A lone tyrosine stands out on the helical face examined here. Its ring lies among charged neighbours, two lysines and a glutamate, and it offers a binder both an aromatic surface and a polar hydroxyl. The protein is a DNA-binding protein from an unclassified member of Candidatus Bathyarchaeota, and the chain shown may be only one domain of it.

Target sequence: MSREEAEALKDRCRNYLETYEFHMSREMYALAMFDLEQALQLYVKAKLLEEGVAYPRTHSIRRLLEILADVKGDDELMSLIRKYAIELRLLEEAYITSRYVAIEFRKDEVLKVKKAFDEVMNHV

The binder is a nanobody, a single antibody domain that reaches its target through loops called CDRs.

Starting binder sequence: QVQLVESGGGLVQAGGSLRLSCAASRRRSGISSMAWFRQAPGKEREFVAKIISDINYTTYGDSVKGRFTISRDNAEYLVYLQMDSLKPEDTAVYYCAASTEKFPSDTPESYDYWGQGTQVTVSS

Predicted starting complex, target first:
């Protein structure tokens, strides 16, 4: 049960945020969305490990966040999940698009998702 | 209550370098992230750089990216701003700021504690 593993996930989260900045600077918005999805997923997994909880083998951000909220008894996090349901779904779709469907995003759509991303990251 | 003390400001020629330091008071208070802002005469306070301590992630304002580097010393609560390739437009009072939020925004409202500021003047 690994503080070392949680820190490794946080390092990877940082790497994806750095890559997010690069993709935004190059107007590569679909890749920027993928970067945010990976960053959030990894950070939530790190937070679950810090709570001493083995997380399931799922790529669903919403499911991971619901598990974290349940473990912490965090009603405000549950409210954020509901508030940003659309943005969280878009992040999950960005994760999938490299295999199935190309989805194009505009800059303002990524920035709207980034606002939701920031609020969730601050809370967890 | 936390007090932040900036140092390292001064007069430098264009193209030169300065290193600013920010030290928190010896009392620890749950500070999670730190930033530098600057304010030129007649202008609003501008975001310069921040460091997100939990994942060791740094971001920069567009006008300083590539020239400035924020870092922290392993000695606690010391944050630096290395300023290279200085331009007359960098002339401002530089403020150290600290937040109890883990992922503060680039706006002054996200920061709970502020230093008194240190003057940086870049001559042409």
């Amino acid at each position: 049960m690994s503080r070392e593993e949680a820190e490794a996930l946080k390092d990877r989260c940082r790497n994806y945020l750095e890559t997010y900045e690069f993709h935004m600077s190059r107007e590569m918005y679909a890749l920027a969305m993928f970067d945010l999805e990976q960053a959030l997923q990894l950070y939530v997994k790190a937070k679950l490990l810090e709570e001493g909880v083995a997380y399931p083998r799922t790529h669903s951000i919403r499911r991971l966040l619901e598990i974290l909220a349940d473990v912490k008894g965090d009603d405000e996090l549950m409210s954020l999940i509901r508030k940003y349901a659309i943005e969280l779904r878009l992040l999950e779709e960005a994760y999938i698009t490299s295999r199935y469907v190309a989805i194009e995003f505009r800059k303002d759509e990524v920035l709207k998702v980034k606002k939701a991303f920031d609020e969730v990251m601050n809370h967890v | 209550q936390v007090q932040l003390v900036e140092s390292g400001g001064g007069l430098v020629q264009a193209g030169g370098s300065l290193r600013l330091s920010c030290a928190a008071s010896r009392r620890r208070s749950g500070i999670s992230s730190m930033a530098w802002f600057r304010q030129a005469p007649g202008k609003e306070r501008e975001f310069v750089a921040k460091i997100i301590s939990d994942i060791n992630y740094t971001t920069y304002g567009d006008s300083v990216k590539g020239r400035f580097t924020i870092s922290r010393d392993n000695a606690e609560y010391l944050v630096y701003l290395q300023m290279d390739s200085l331009k007359p437009e960098d002339t401002a009072v530089y403020y150290c700021a600290a937040s109890t939020e883990k992922f503060p925004s680039d706006t002054p409202e996200s920061y709970d504690y502020w230093g008194q500021g240190t003057q940086v003047t870049v001559s042409s």

Residues are counted sequentially along each chain as shown, not by an antibody numbering scheme. The tyrosine is Y43 of the target, and the charged neighbours are K10, K47 and E50. Further along the site lie R14, L17, E18 and E21, then a patch formed by F117, D118, M121 and N122, with V124 at the chain's end.

Two binder loops meet this surface. In CDR2, D54 forms a salt bridge with K10 and a hydrogen bond to Y43, I55 packs against K10, R14 and Y43, and Y57 lies over R14, L17 and E18. In CDR3, K102 and F103 reach the M121–V124 end. The structures and the outcomes below are all computed, not measured: each verdict reflects how a structure prediction model scores the variant's interface, and whether any of these designs really binds is unknown.

Each round starts from the incumbent, the best design so far.

## Round 1: E101→S

E101 sits in CDR3 of the binder, where it makes only marginal contact with the target's N122. The substitution replaces a long, negatively charged side chain with a small, neutral one.

Predicted affinity is essentially unchanged, and the starting design remains the incumbent. S101 touches N122 as lightly as E101 did. The likely reason is that the lost charge had no close partner on the target.

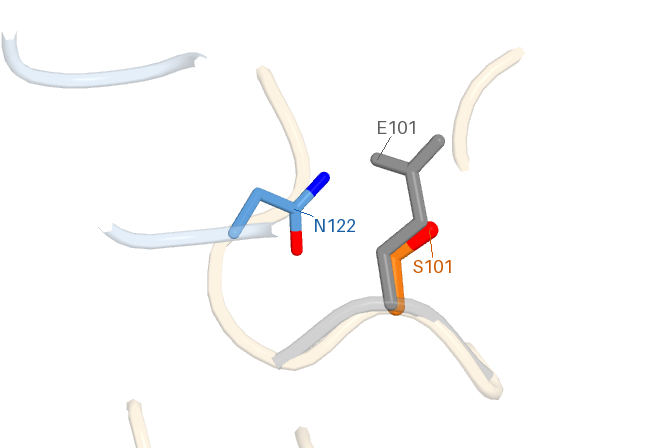
Close-up of E101→S beside the target's N122, with the old side chain in gray, the new one in orange and the target in blue. The close-ups each come from a single predicted structure, whose polar contacts are dashed; only those that persist from model to model count as bonds in the text.

## Round 2: D54→W, I55→Q, N56→Y and P104→N

Three of these substitutions are neighbours in CDR2. D54 holds K10 by a salt bridge and Y43 by a hydrogen bond, although it also lies near the like-charged E50. I55 packs on K10, R14 and Y43, and its backbone hydrogen-bonds to R14. N56 only grazes R14, and P104, in CDR3, only grazes N122.

The combination is computed to be strongly unfavorable, and the incumbent stands. The model no longer settles on a dependable placement, so there are no new contacts to interpret. Tryptophan cannot supply the negative charge that pairs with K10, which may contribute, but four simultaneous changes leave the blame undivided.

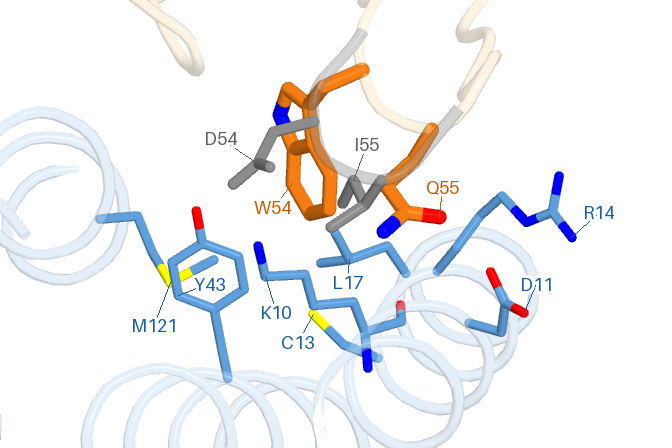
Close-up of D54→W and I55→Q near the target's K10, R14, L17 and Y43.

## Round 3: N56→S, Y57→F, K102→H and F103→L

N56 again has little to lose. Y57 packs on R14, L17 and E18, while its hydroxyl-bearing side chain hydrogen-bonds to E21 and to the backbone of L17. K102 hydrogen-bonds through its side chain to the backbone of V124 and through its own backbone to N122, despite lying close to the like-charged K47. F103 packs on Y43, M121 and N122, and its backbone also hydrogen-bonds to N122.

The modelled interaction becomes much weaker, and the incumbent is retained. Once more the prediction gives no trustworthy pose. Three well-engaged residues change together, so the loss cannot be assigned to the missing hydroxyl, the altered lysine or the smaller hydrophobic group.

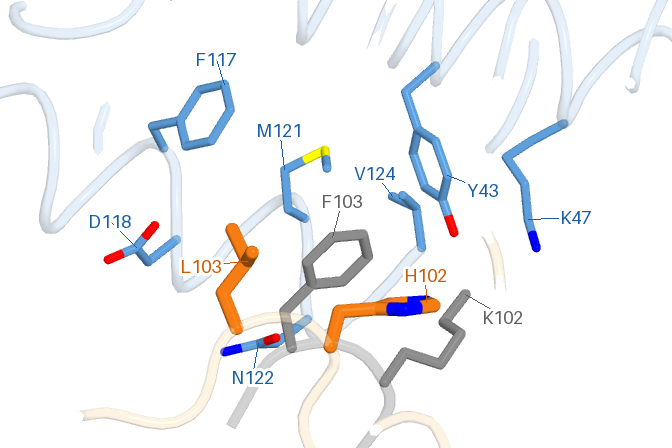
Close-up of K102→H and F103→L near the target's Y43, K47, M121, N122 and V124.

## Round 4: D54→S, N56→H, K102→N and P104→L

Here both loops change again. D54 gives up its place between K10 and Y43, and K102 its place beside N122 and V124. N56 and P104 are the two lightly engaged positions, near R14 and N122 respectively.

Predicted affinity decreases steeply, leaving the incumbent in place. The variant's position on the target is too uncertain to read. Serine is polar but uncharged, so it cannot replace the salt bridge to K10; that is a plausible part of the loss, not an isolated cause.

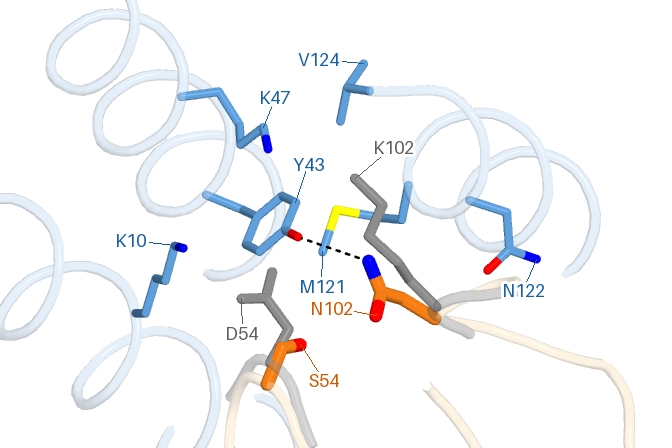
Close-up of D54→S and K102→N near the target's K10, Y43, K47, N122 and V124.

## Round 5: D54→R, Y57→F, E101→A and F103→R

At position 54 the charge is reversed, from the acid that pairs with K10 to a base. Y57 loses the hydroxyl that serves E21 and the L17 backbone, E101 loses a side chain that scarcely meets N122, and F103 exchanges its aromatic ring against Y43 and M121 for a long, charged chain.

The set is computed to be highly unfavorable, and the incumbent does not change. No reliable arrangement emerges. An arginine at 54 would be expected to repel K10 and K47, but the round does not separate that effect from the other three.

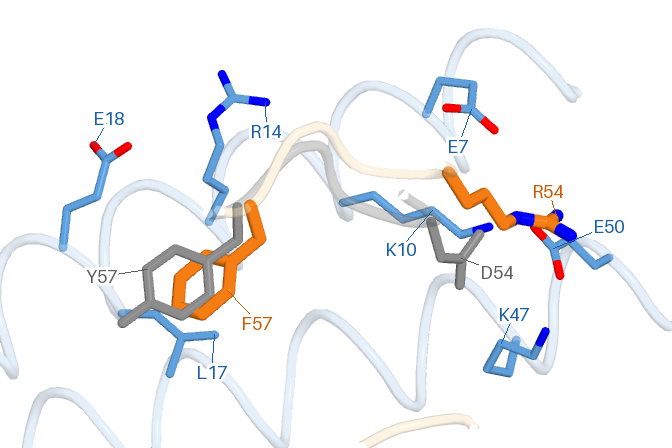
Close-up of D54→R and Y57→F, with the variant laid onto the incumbent's pose, near the target's K10, R14, L17, E18, K47 and E50.

## Round 6: N56→T

N56 stands alone this time. It lies between two well-engaged CDR2 residues, I55 and Y57, yet its own contact with the target is a slight one, to R14.

The modelled interaction gets weaker, so the incumbent holds its place. T56 touches R14 just as lightly as N56 did, and the contacts do not explain the decline.

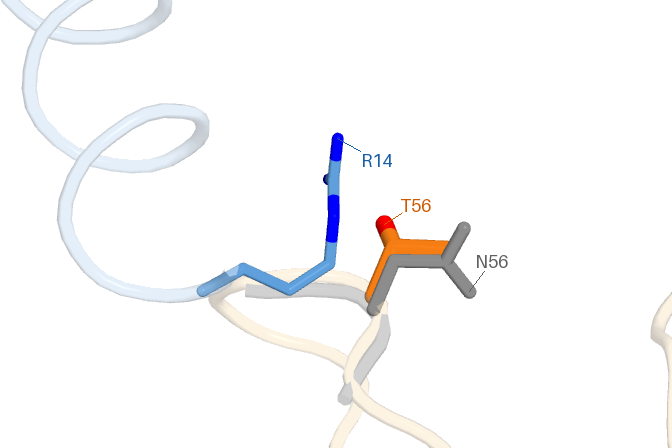
Close-up of N56→T beside the target's R14.

## Round 7: S53→R, D54→A, T58→A and E101→K

S53 and T58 have no steady contact with the target, and E101 has only its faint one with N122. D54 is the engaged member of the group, with its salt bridge to K10 and hydrogen bond to Y43.

Predicted affinity decreases, and the incumbent survives. Unlike the earlier quadruple substitutions, this one keeps a readable pose. A54 retains only light contact with K10 and Y43, R53 and A58 find no steady partner, and K101 still just brushes N122. Nearby, the unchanged Y57 loses its hydrogen bond to E21. Removing the acid that pairs with K10 probably costs something, though the other changes may also matter.

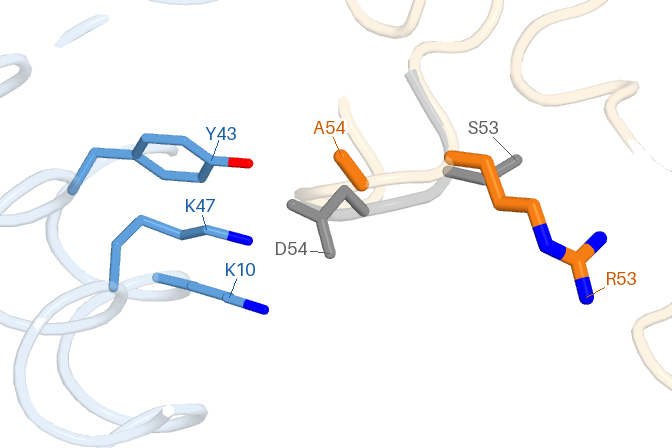
Close-up of S53→R and D54→A near the target's K10, Y43 and K47.

## Round 8: D54→E

The aspartate at 54 bridges to K10, hydrogen-bonds to Y43 and tolerates E50 nearby. Glutamate keeps the same negative charge and adds one methylene to the side chain.

Predicted affinity increases, and the variant becomes the incumbent, carrying E54 forward. The contacts with K10 and Y43 persist, E50 is still close, and a second salt bridge appears, to K47. The longer side chain probably lets one acid serve two lysines.

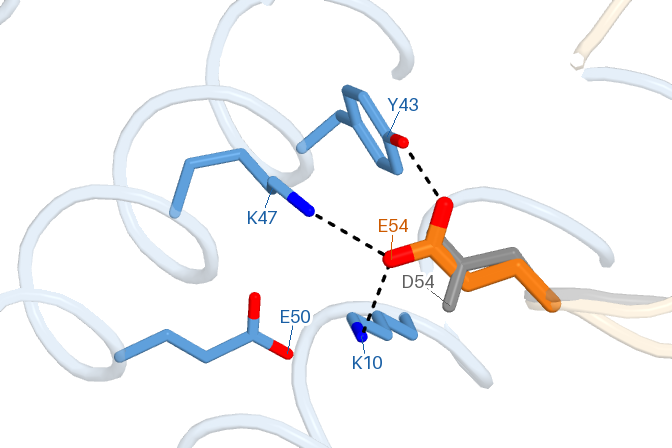
Close-up of D54→E among the target's K10, Y43, K47 and E50.

## Round 9: N56→A, Y57→F, E101→K and P104→V

N56 and P104 make slight contacts, with R14 and N122, as does E101 with N122. Y57 is far more involved: it packs on R14, L17 and E18 and hydrogen-bonds to E21 and the L17 backbone. Phenylalanine keeps the ring but removes the hydroxyl.

The combination is computed to be favorable, and all four substitutions enter the incumbent. F57 loses the hydrogen bonds but packs on R14, L17, E18 and now E21. K101 packs properly on N122, A56 still only grazes R14, and V104 has no steady contact.

The unchanged residues shift too. K102 packs on Y43 and its side chain gains a hydrogen bond to the M121 backbone, while giving up one to Y43 and its close approach to K47. F103 gains packing on L17, and I55 loses its packing on R14. Better ring packing may offset the missing hydroxyl, but no single substitution can claim the gain.

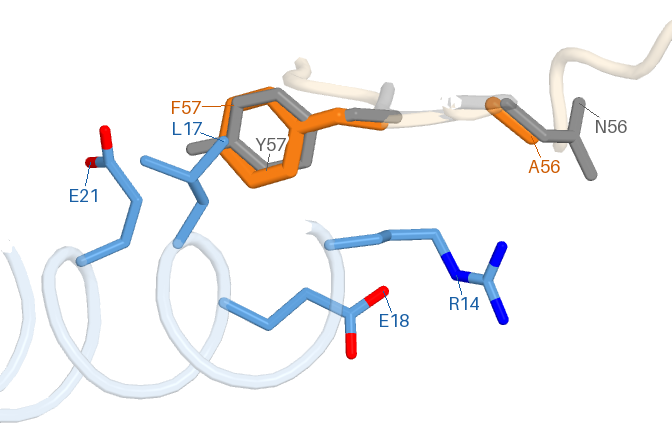
Close-up of N56→A and Y57→F near the target's R14, L17, E18 and E21.

## Round 10: S53→L

S53 borders the engaged part of CDR2 but has no steady contact with the target. Leucine is larger and hydrophobic.

The modelled interaction gets stronger, and L53 joins the incumbent. Yet L53 has no steady target contact either, so the listed contacts offer no explanation. An effect within the binder is possible but not shown.

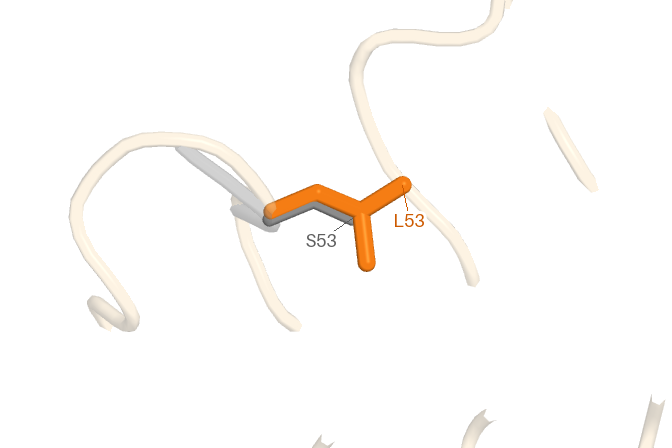
Close-up of S53→L, with no target residue near enough to be drawn.

## Round 11: E54→K

E54 now holds K10 and K47 by salt bridges and Y43 by a hydrogen bond. Lysine is also long and charged, but its charge is positive.

Predicted affinity falls sharply, and the incumbent is kept. K54 makes only light contact with K10 and Y43. The likely reason is electrostatic: two attractions become repulsions, and proximity to the acidic E50 does not compensate.

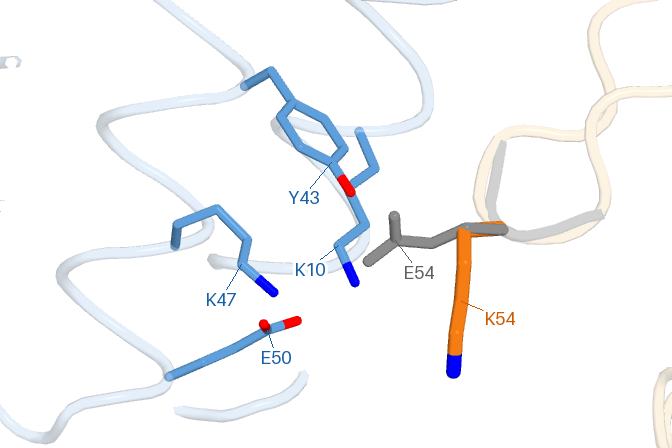
Close-up of E54→K near the target's K10, Y43, K47 and E50.

## Round 12: E54→L

The same glutamate is replaced by leucine, which has no charge and cannot hydrogen-bond through its side chain.

The substitution is computed to be very unfavorable, and E54 stays in the incumbent. L54 merely skims K10 and Y43, and the neighbouring F57 loses its packing on E21. A hydrophobic side chain probably cannot repay the lost pairing with the two lysines.

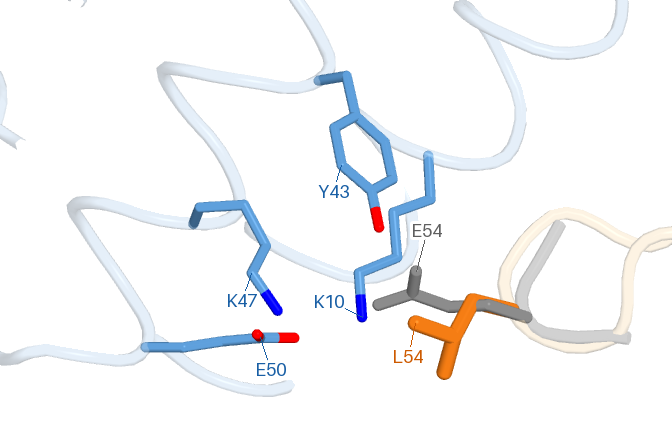
Close-up of E54→L near the target's K10, Y43, K47 and E50.

## Round 13: F103→N

In the incumbent, F103 packs on L17, F117, D118 and M121, and its backbone hydrogen-bonds to N122. Asparagine is smaller, polar and not aromatic.

The modelled interaction weakens greatly, and the incumbent remains. N103 packs on H123 instead, away from the former cluster. K101 loses its packing on N122, and K102 loses its hydrogen bond to the V124 backbone. Asparagine probably offers too little hydrophobic surface to hold F103's place.

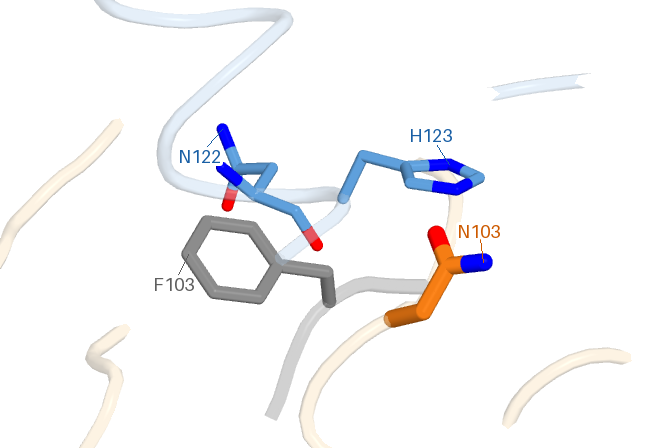
Close-up of F103→N near the target's N122 and H123, with the old binder laid onto the new pose.

## Round 14: A56→Y

A56 makes only slight contact with R14. Tyrosine adds a large aromatic ring and a hydroxyl.

Predicted affinity stays level, and A56 is retained. Y56 touches R14 no more firmly than alanine did, which suggests that the added bulk finds little to engage and does little harm.

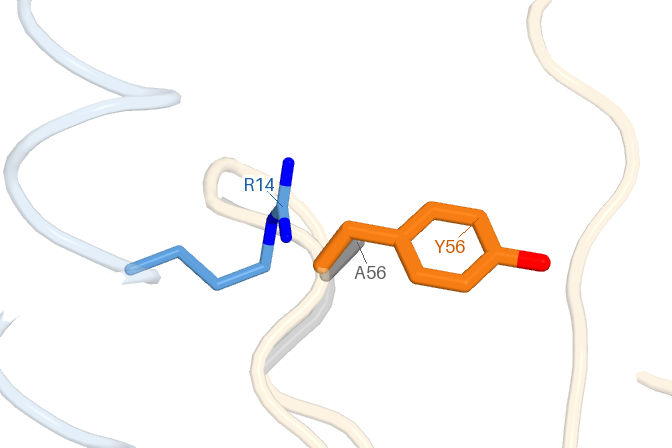
Close-up of A56→Y beside the target's R14.

## Round 15: E54→Y, I55→S, K102→I and F103→Y

All four positions are engaged. E54 pairs with K10 and K47; I55 packs on K10 and Y43, with a backbone hydrogen bond to R14; K102 packs on Y43 and hydrogen-bonds through its side chain to the backbones of M121 and V124; F103 fills the space by L17, F117, D118 and M121.

Predicted affinity drops severely, and the incumbent is unchanged. The model finds no convincing pose. Isoleucine cannot make K102's side-chain hydrogen bonds, nor can tyrosine restore E54's charge, but the separate costs remain unknown.

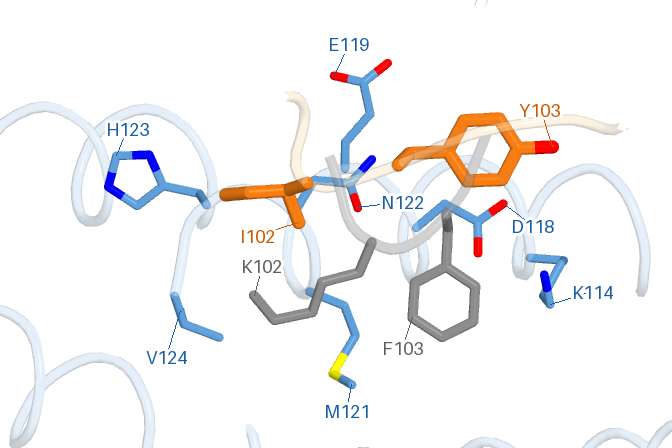
Close-up of K102→I and F103→Y, with the variant laid onto the incumbent's pose, near the target's K114, D118, M121, N122 and V124.

## Round 16: E54→D

This substitution shortens the acid at 54 while keeping its charge. E54 has salt bridges to both K10 and K47, and a hydrogen bond to Y43.

Predicted affinity is practically the same, and the incumbent keeps E54. D54 preserves the bridge to K10 and the bond to Y43 but loses the bridge to K47. In this background, that second bridge seems to add little.

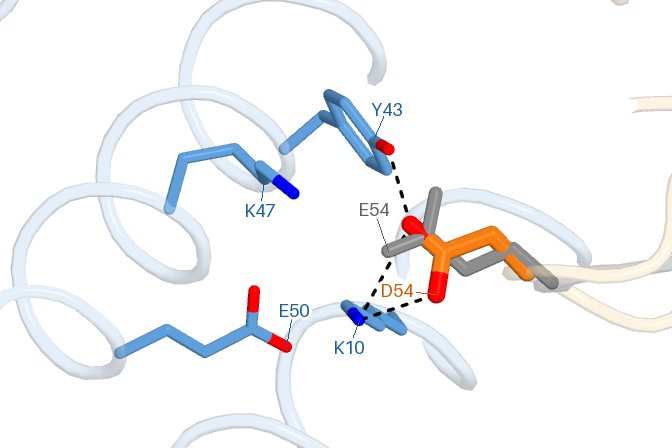
Close-up of E54→D among the target's K10, Y43, K47 and E50.

## The resulting design

The overall best is the incumbent established in round 10, which combines S53→L, D54→E, N56→A, Y57→F, E101→K and P104→V. Its modelled interaction is far stronger than the starting design's, and its interface is predicted with confidence.

Final binder sequence: QVQLVESGGGLVQAGGSLRLSCAASRRRSGISSMAWFRQAPGKEREFVAKIILEIAFTTYGDSVKGRFTISRDNAEYLVYLQMDSLKPEDTAVYYCAASTKKFVSDTPESYDYWGQGTQVTVSS

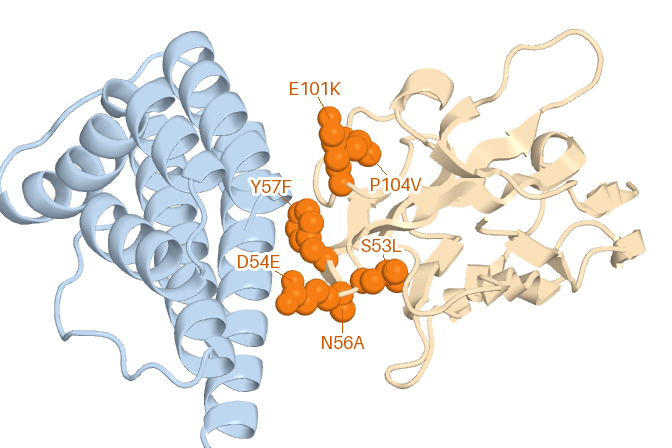
The whole final complex, with the target in pale blue, the binder in pale orange and the side chains that differ from the start as orange spheres.

## What this target wants from a binder

The predictions favor an acid at binder position 54, facing K10 and Y43. Lysine and leucine each fail there alone, and every set that removes the acid also fares worse. Glutamate beats aspartate in the starting background but merely equals it in the later one, so the charge matters more clearly than the length.

Position 103 favors phenylalanine against L17, F117 and M121. Asparagine fails alone; leucine, arginine and tyrosine appear only in failing sets, so their individual costs are unknown. At 57, an aromatic ring over R14, L17 and E18 suits the site. Phenylalanine occurs in both failing and successful sets, so the tyrosine hydroxyl does not appear essential.

K102 and I55 look worth keeping, the first for its hydrogen bonds near the chain's end and the second for its packing on K10 and Y43. Their replacements were never tested alone, so this advice is tentative.

The edges are more permissive, but not free of consequence. At 56, alanine and tyrosine score alike in the later background, while threonine is unfavorable in the original one. Leucine at 53 helps without a visible contact. Lysine at 101 and valine at 104 are compatible with the best design, but their separate contributions are unresolved. Above all, the predictions advise against placing a positive or purely hydrophobic side chain at 54, or giving up the phenylalanine at 103 for a small polar one.